# Side-chain recognition between a minibinder and a Micrococcales cyclase

Target sequence: MASSFTVITRARVPRERLFDLSLDIDAHLSSMSASEERAIEGVTAGGIGLGETVTWRARHFGIWFTMTVRIAELDRPRRFVDEQVRGPFRSFRHEHVFVDDSDGGTVMTDTITLASPVFGALAEQPILVPYLRRLIVERNRHLVDAR

Starting binder sequence: NREIERLIREFRRVYREAARLAEELARRGNFNGREFNRRIERELKRKLRRLKRILRDFIRAADPDDREVEDFINKIQFAKLVIIYLRRLLRANQ

Here is the predicted structure of the unmutated complex.
Amino acid sequence: MASSFTVITRARVPRERLFDLSLDIDAHLSSMSASEERAIEGVTAGGIGLGETVTWRARHFGIWFTMTVRIAELDRPRRFVDEQVRGPFRSFRHEHVFVDDSDGGTVMTDTITLASPVFGALAEQPILVPYLRRLIVERNRHLVDAR
Amino acid sequence: NREIERLIREFRRVYREAARLAEELARRGNFNGREFNRRIERELKRKLRRLKRILRDFIRAADPDDREVEDFINKIQFAKLVIIYLRRLLRANQ
């Protein structure tokens, strides 16, 4: 069984730019500075494309984690998906959807589906989902502000 | 390797104990009982110390290039993260 959540973000940035920014490794690192995140393998700078991987190393609650994700699906500038191929989750999938807003901006929708390797739903619903939602909201704020 | 097998068994035991504490907390449905929160928090602290010891000993004994070793280390680290987060929630609700 897996848990899922969605974050919707509105931005005054054209979707092509927000899409490309969301695939930019340097922009991601800037948006996640609180976790001391680094890209240590794969595409470690600039834009990441379909089929490519990046390995993240990040610190959460004093614990270092390493996670490798692949861009599994990509349809510019509308949608892409990254998935864990190795890391701390039993499974992890992040879908990014970008839709034009009526005023030249973008509605960005992030859907994360995850399964915990331990504690199952007891870890997912009360702990991991709220924590990851907060991280995605914060990431999105930085991306929108970095325009 | 016998030491690796012992460490895996010890992790499973600590994991089950921690899972029971987490279930007890979920069944209660809140974080506002001071004595309850203190008891659970102390028990989780003890489980965290045991996980840290298991991790240290496992890293010393295991082949760092083995993919199964990396996967097991990730499980221990994830269990630690969950326990640390839960302890923080318990403290914040006191």

The target is a cyclase from Micrococcales, or possibly one domain of it, and the binder is a helical protein of 94 residues. All structures here are models, and each statement about binding is a prediction drawn from a modeled interface, with nothing measured.

The site is largely nonpolar. One flank runs from the target's H60 to F65, and the other from S116 through a loop and helix to Y131, with R86 to F89 close by. The starting design, our first running best, lays helix 3 across this surface, while helix 1 meets the target's V118 and F119.

## 1. E70R

For E70R, the predicted binding verdict is unfavorable. The binder's E70, on helix 3, forms a salt bridge with the target's R86. Arginine replaces that attraction with a pairing of positive charges, a likely reason why the variant cannot be placed reliably on the target. The starting design stays.

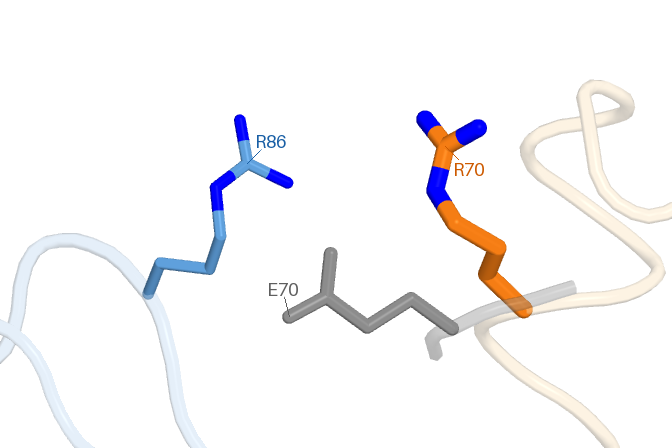
E70R beside the target's R86, with the old side chain in gray, the new one in orange and target residues in blue. Only one of the repeated predictions is pictured each time, with dashes for its possible hydrogen bonds; a bond that most other predictions lack is treated as absent in the text.

## 2. R67I, Q77H and Y85R

Together, R67I, Q77H and Y85R are predicted to disfavor complex formation. On helix 3, R67 has no lasting target contact, Q77 lies against the target's I63 and F65, and Y85 meets F61 and I127. Putting a charge between those last two nonpolar residues may be costly, but the variant's placement is uncertain and no swap can be singled out. All three are dropped.

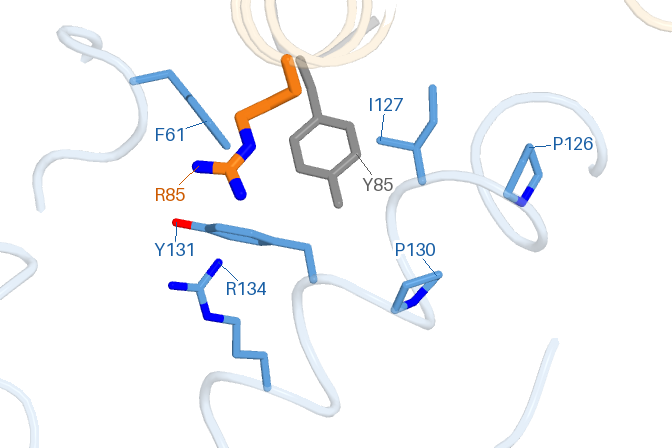
Y85R, overlaid on the earlier design's pose, with the target's F61, I127 and Y131 among the residues drawn.

## 3. L81S

Introducing L81S into the binder decreases its predicted affinity for the target. L81, on helix 3, rests against the target's F61 and F65. Serine is small and polar, so it probably leaves these rings poorly covered. No dependable binding geometry emerges, and leucine stays.

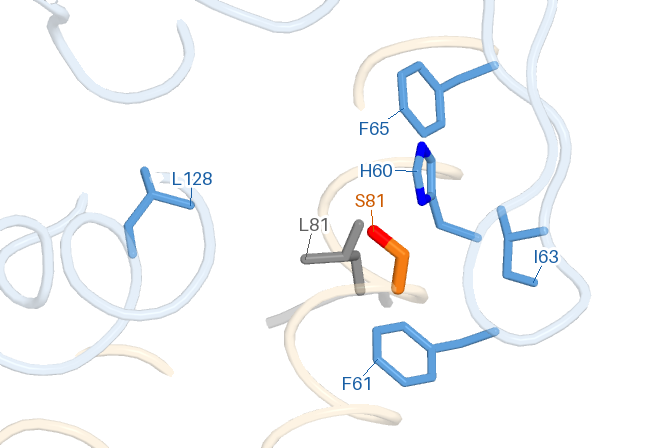
L81S among the target's H60, F61, I63, F65 and L128.

## 4. E23R, K75A and Y85F

The predicted call on E23R, K75A and Y85F is little change in binding. On helix 1, arginine at 23 lies against the target's L122, which glutamate only grazes. Alanine at 75 gives up lysine's faint contact with P117 and V118. F85 keeps tyrosine's partners, the target's F61 and I127, suggesting that the ring matters more than its hydroxyl. The set is not adopted.

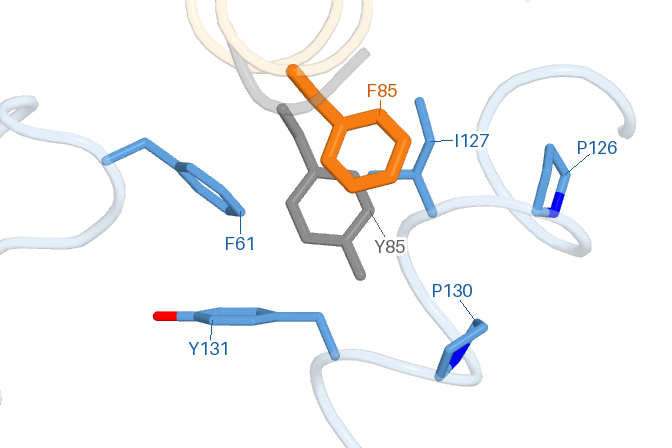
Y85F with the target's F61, P126, I127, P130 and Y131.

## 5. E41F and Y85F

According to the prediction, the variant with E41F and Y85F binds worse than the running best, and its position on the target is uncertain. E41, on helix 2, has no regular target partner. Since Y85F is tolerated in the previous combination, suspicion falls on E41F, though neither is tested alone and the contacts offer no explanation. Neither is kept.

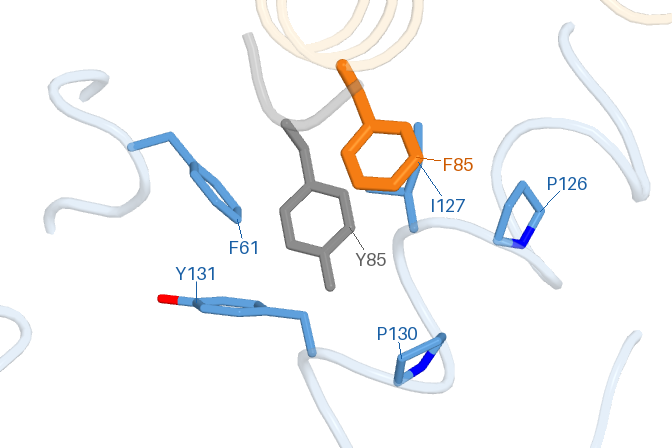
Y85F near the target's F61, I127 and Y131.

## 6. F78Y

In silico, F78Y looks like a downgrade. The binder's F78, on helix 3, sits among the target's P88, F89, S116, P117 and L128. Tyrosine adds only a hydroxyl, yet the complex can no longer be modeled with confidence. This mostly nonpolar pocket may accommodate extra length or polarity poorly, and F78 stays.

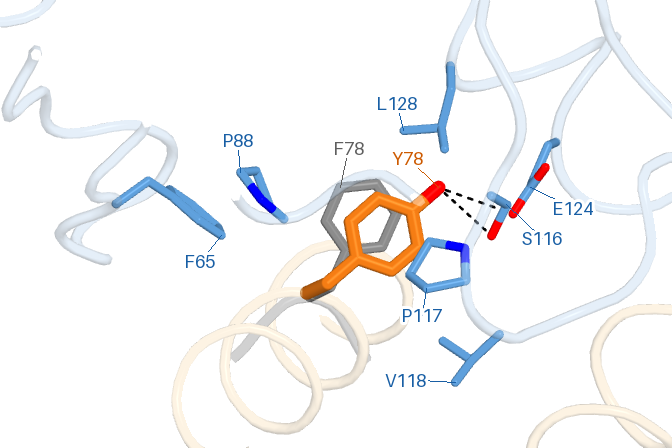
F78Y surrounded by target residues including F65, P88, S116, P117 and L128.

## 7. K80Q, L81V and V82I

For K80Q, L81V and V82I together, the predicted verdict is favorable. Q80 keeps lysine's contact with the target's I63. V81 holds on to F61 and exchanges F65 for H60 and I63, while the longer I82 reaches L128 as well as F119.

The binder also shifts. Its Y15 gains the target's P117, and its N74 leaves P88 to touch F65 and hydrogen-bond to the T66 backbone. Its A18 loses F119, and its F78 loses P117. The gain may come from the nonpolar surfaces fitting together better, but it belongs to the whole set, which becomes the running best.

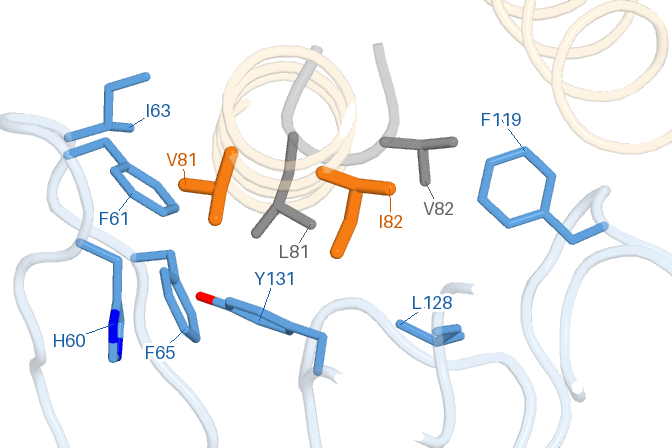
L81V and V82I with target residues including H60, F61, I63, F119 and L128.

## 8. V81F

V81F is predicted to favor complex formation. Valine touches the target's H60, F61 and I63. Phenylalanine gives up I63 but extends to F65, L128 and Y131, spanning both flanks of the site. A large ring plausibly fills this aromatic hollow more completely.

Elsewhere, the binder's Y15 regains a hydrogen bond to the F119 backbone, A18 returns to F119 and N74 to P88. Y15 leaves P117, N74 leaves F65, and a salt bridge from the binder's D71 to R86 is lost. F81 is carried forward.

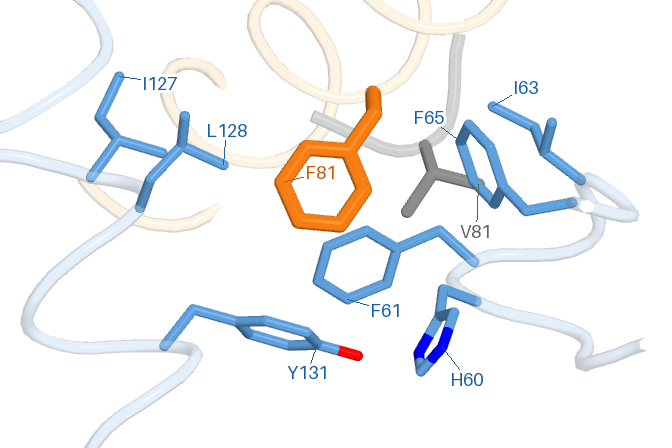
V81F among target residues including H60, F61, F65, L128 and Y131.

## 9. A79V and L86I

Introducing A79V and L86I sharply decreases the predicted affinity. On helix 3, A79 touches the target's F119, whereas valine meets V118 instead. Position 86 contacts the target's I127 either way.

The binder's Y15 and A18 both lose F119, including the backbone hydrogen bond from Y15. New contacts from A22 to F119, A26 to L122 and D71 to R86 evidently do not compensate. The two β-branched residues may disturb how the helices cradle F119, and both are discarded.

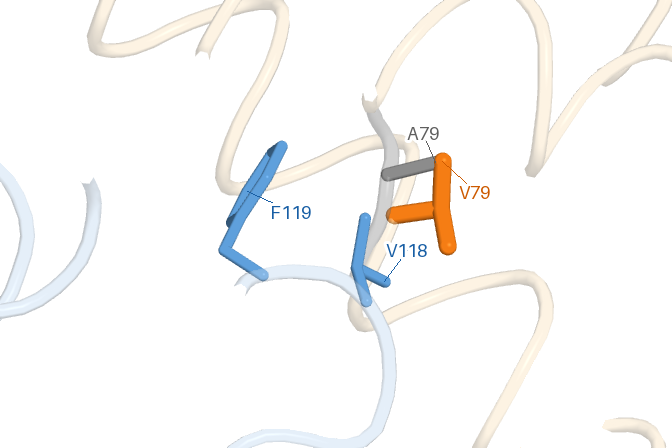
A79V beside the target's V118 and F119.

## 10. F81K

For F81K, the predicted call is greatly reduced binding. Lysine replaces the ring lying among the target's H60, F61, F65, L128 and Y131, and the binder finds no convincing placement. Burying a charge here, with no acidic partner in that group, is probably expensive. As with serine, the result points to a need for nonpolar character, and F81 remains.

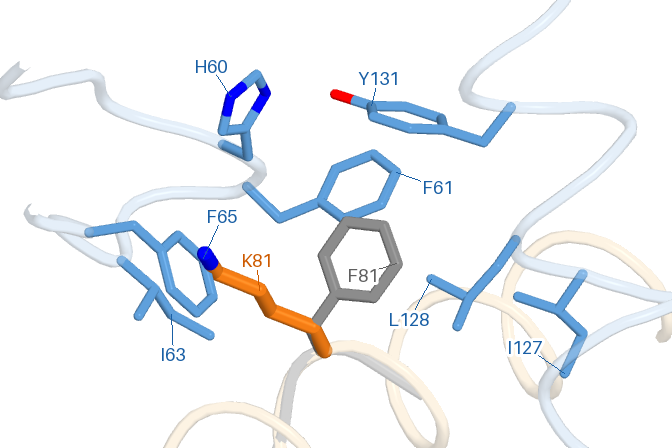
F81K, overlaid on the earlier design's pose, with target residues including H60, F61, F65, L128 and Y131.

## 11. N74F

According to the prediction, the N74F variant binds far worse than the running best. N74, on helix 3, touches the target's P88 and hydrogen-bonds to the G87 backbone. Phenylalanine touches both residues but cannot make that bond.

The binder's Y15 also loses its bond to F119, F78 loses P88 and A79 loses F119, while A26 gains P126, F78 gains S116 and I84 gains I63. The penalty may reflect how this particular interface rearranges around the ring. N74 is retained.

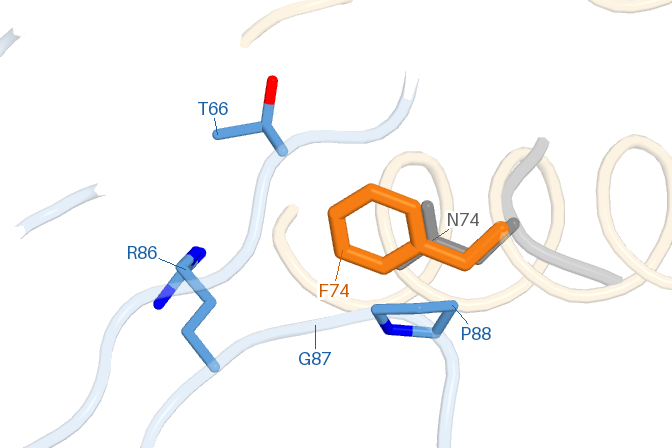
N74F beside the target's T66, R86, G87 and P88.

## 12. N74Q, F78E and I82L

In silico, the combination of N74Q, F78E and I82L looks like a major downgrade, with no trustworthy model of the complex. Glutamine lengthens the side chain that bonds to the target's G87, and leucine reshapes the one meeting F119, A123, I127 and L128. Glutamate brings a charge to the pocket lined by P88, F89, P117, V118 and L128. That is the likeliest cost on chemical grounds, though it is not isolated. None is kept.

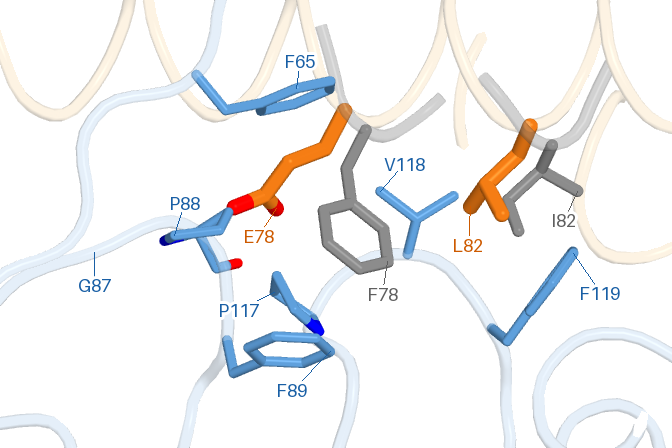
F78E and I82L with target residues including P88, F89, P117, V118 and F119.

## 13. F78W and Q80K

For F78W with Q80K, the predicted verdict is strongly unfavorable. Tryptophan keeps all of phenylalanine's target partners, adds F65 and hydrogen-bonds to S116. K80 rests against I63, which glutamine only brushes. However, the binder's K75 loses V118 and its A79 loses F119. The larger ring may wedge helix 3 away from that loop, so added contacts need not mean a better fit. The pair is set aside.

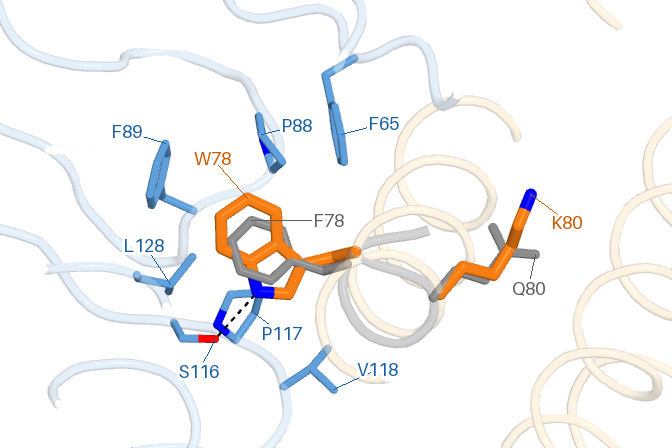
F78W and Q80K with target residues including F65, P88, F89, S116 and V118.

## 14. A22S, Q80F and I84Y

A22S, Q80F and I84Y together are predicted to disfavor complex formation strongly. The binder's A22 and Q80 make only glancing contact with the target's L122 and I63, respectively, and I84 leans on F61. Two new rings could crowd the edge formed by F61 and I63, while serine adds polarity near L122. The variant's placement is too uncertain to tell, and the running best stands.

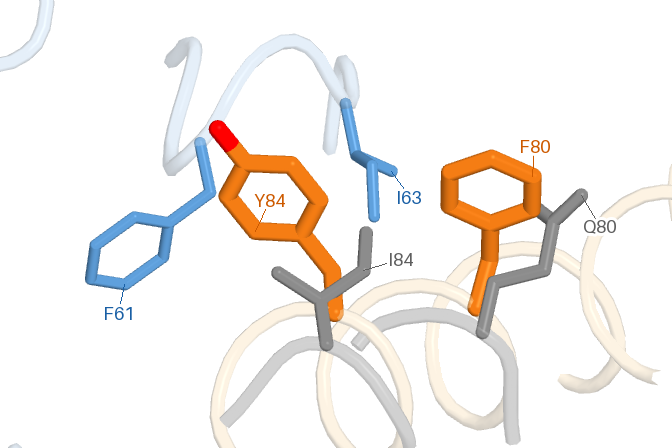
I84Y and Q80F beside the target's F61 and I63.

## 15. A22I and F78M

Introducing A22I and F78M greatly increases the predicted affinity. On helix 1, isoleucine turns alanine's marginal contact with the target's L122 into proper contact with both L122 and F119. M78 keeps P88, F89, P117 and V118 but releases L128. The binder's Q77 also gains a hydrogen bond to the W64 backbone.

Isoleucine may fill a gap while flexible, nonpolar methionine lets helix 3 settle. Their shares cannot be separated, and both enter the running best.

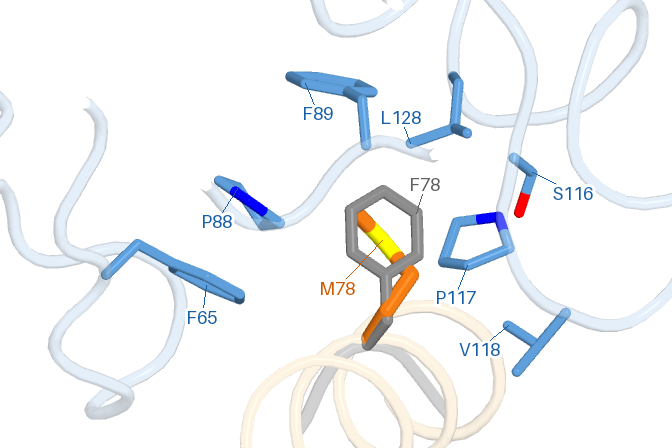
F78M among target residues including P88, F89, P117, V118 and L128.

## 16. N74F, Q77L and I82V

The predicted call on N74F, Q77L and I82V is essentially unchanged binding. F74 touches the target's G87 and P88, and L77 keeps I63 and F65, but the backbone bonds to G87 and W64 disappear. V82 retains only F119, losing A123, I127 and L128. A salt bridge from the binder's D71 to R86 and contact between its I84 and I63 may offset these losses. N74F, costly earlier, is tolerated in this setting, but the set is not adopted.

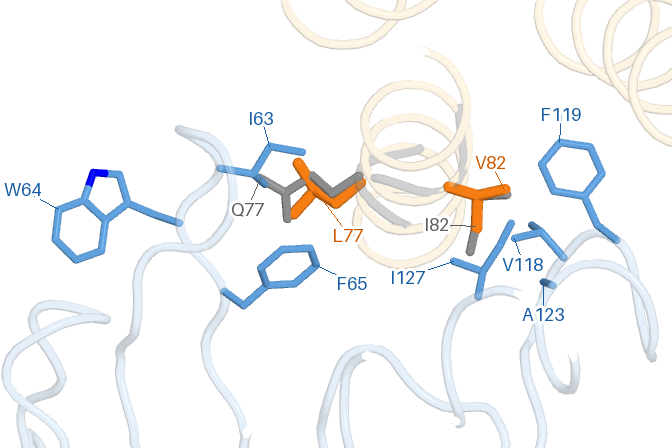
I82V and Q77L with target residues including I63, W64, F65, F119 and I127.

## 17. Y15E and N74F

According to the prediction, the variant with Y15E and N74F binds about as well as the running best. On helix 1, E15 still touches the target's V118 and F119 but lacks tyrosine's bond to the F119 backbone. F74 again gives up the bond to G87. Neither bond appears essential here, perhaps because I22 and M78 steady the interface, although the contacts do not establish this. Y15 and N74 stay.

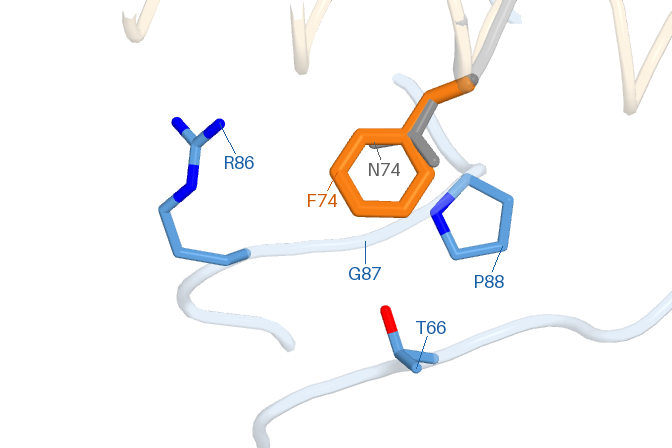
N74F with the target's T66, R86, G87 and P88.

## 18. R67K

In silico, R67K looks like a wash. In the running best, R67 on helix 3 lies against the target's R86, with their positive charges close together. Lysine preserves both the contact and the charge, which probably explains the similar result. R67 is kept.

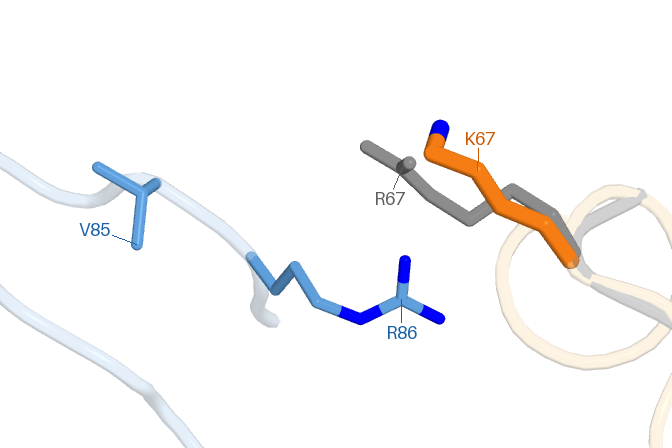
R67K beside the target's V85 and R86.

## What this target favors

The overall best is the design from variant 15, which carries A22I, F78M, K80Q, L81F and V82I. It has a confidently modeled interface and is predicted to bind far better than the start.

Final binder sequence: NREIERLIREFRRVYREAARLIEELARRGNFNGREFNRRIERELKRKLRRLKRILRDFIRAADPDDREVEDFINKIQMAQFIIIYLRRLLRANQ

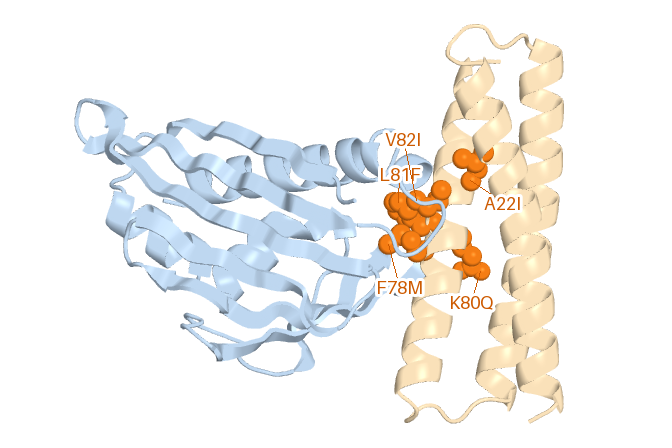
The final complex, with the target in pale blue, the binder in pale orange and the side chains that differ from the start as orange spheres.

The predictions favor a nonpolar core on the binder's helix 3. Position 81 does best with phenylalanine, reaching from the target's F61 and F65 to L128 and Y131. Position 78 suits methionine or phenylalanine against P88, F89 and P117. Isoleucine at 82 and a ring at 85 cover the target's I127, while isoleucine at 22 and alanine at 79 meet F119. Support for most of these choices comes from combined swaps.

At the rim, the predictions favor keeping glutamate at 70 opposite the target's R86. The backbone hydrogen bonds from the binder's Y15, N74 and Q77 appear negotiable once I22 and M78 are present, though replacing them brings no predicted gain.

The predictions argue against serine or lysine at 81, arginine at 70 and tyrosine at 78. Less directly, they caution against charge or tryptophan at 78, β-branching at 79 and 86 together, and paired rings at 80 and 84. Overall, they favor nonpolar side chains sized to their pockets, with each swap judged in the design that carries it.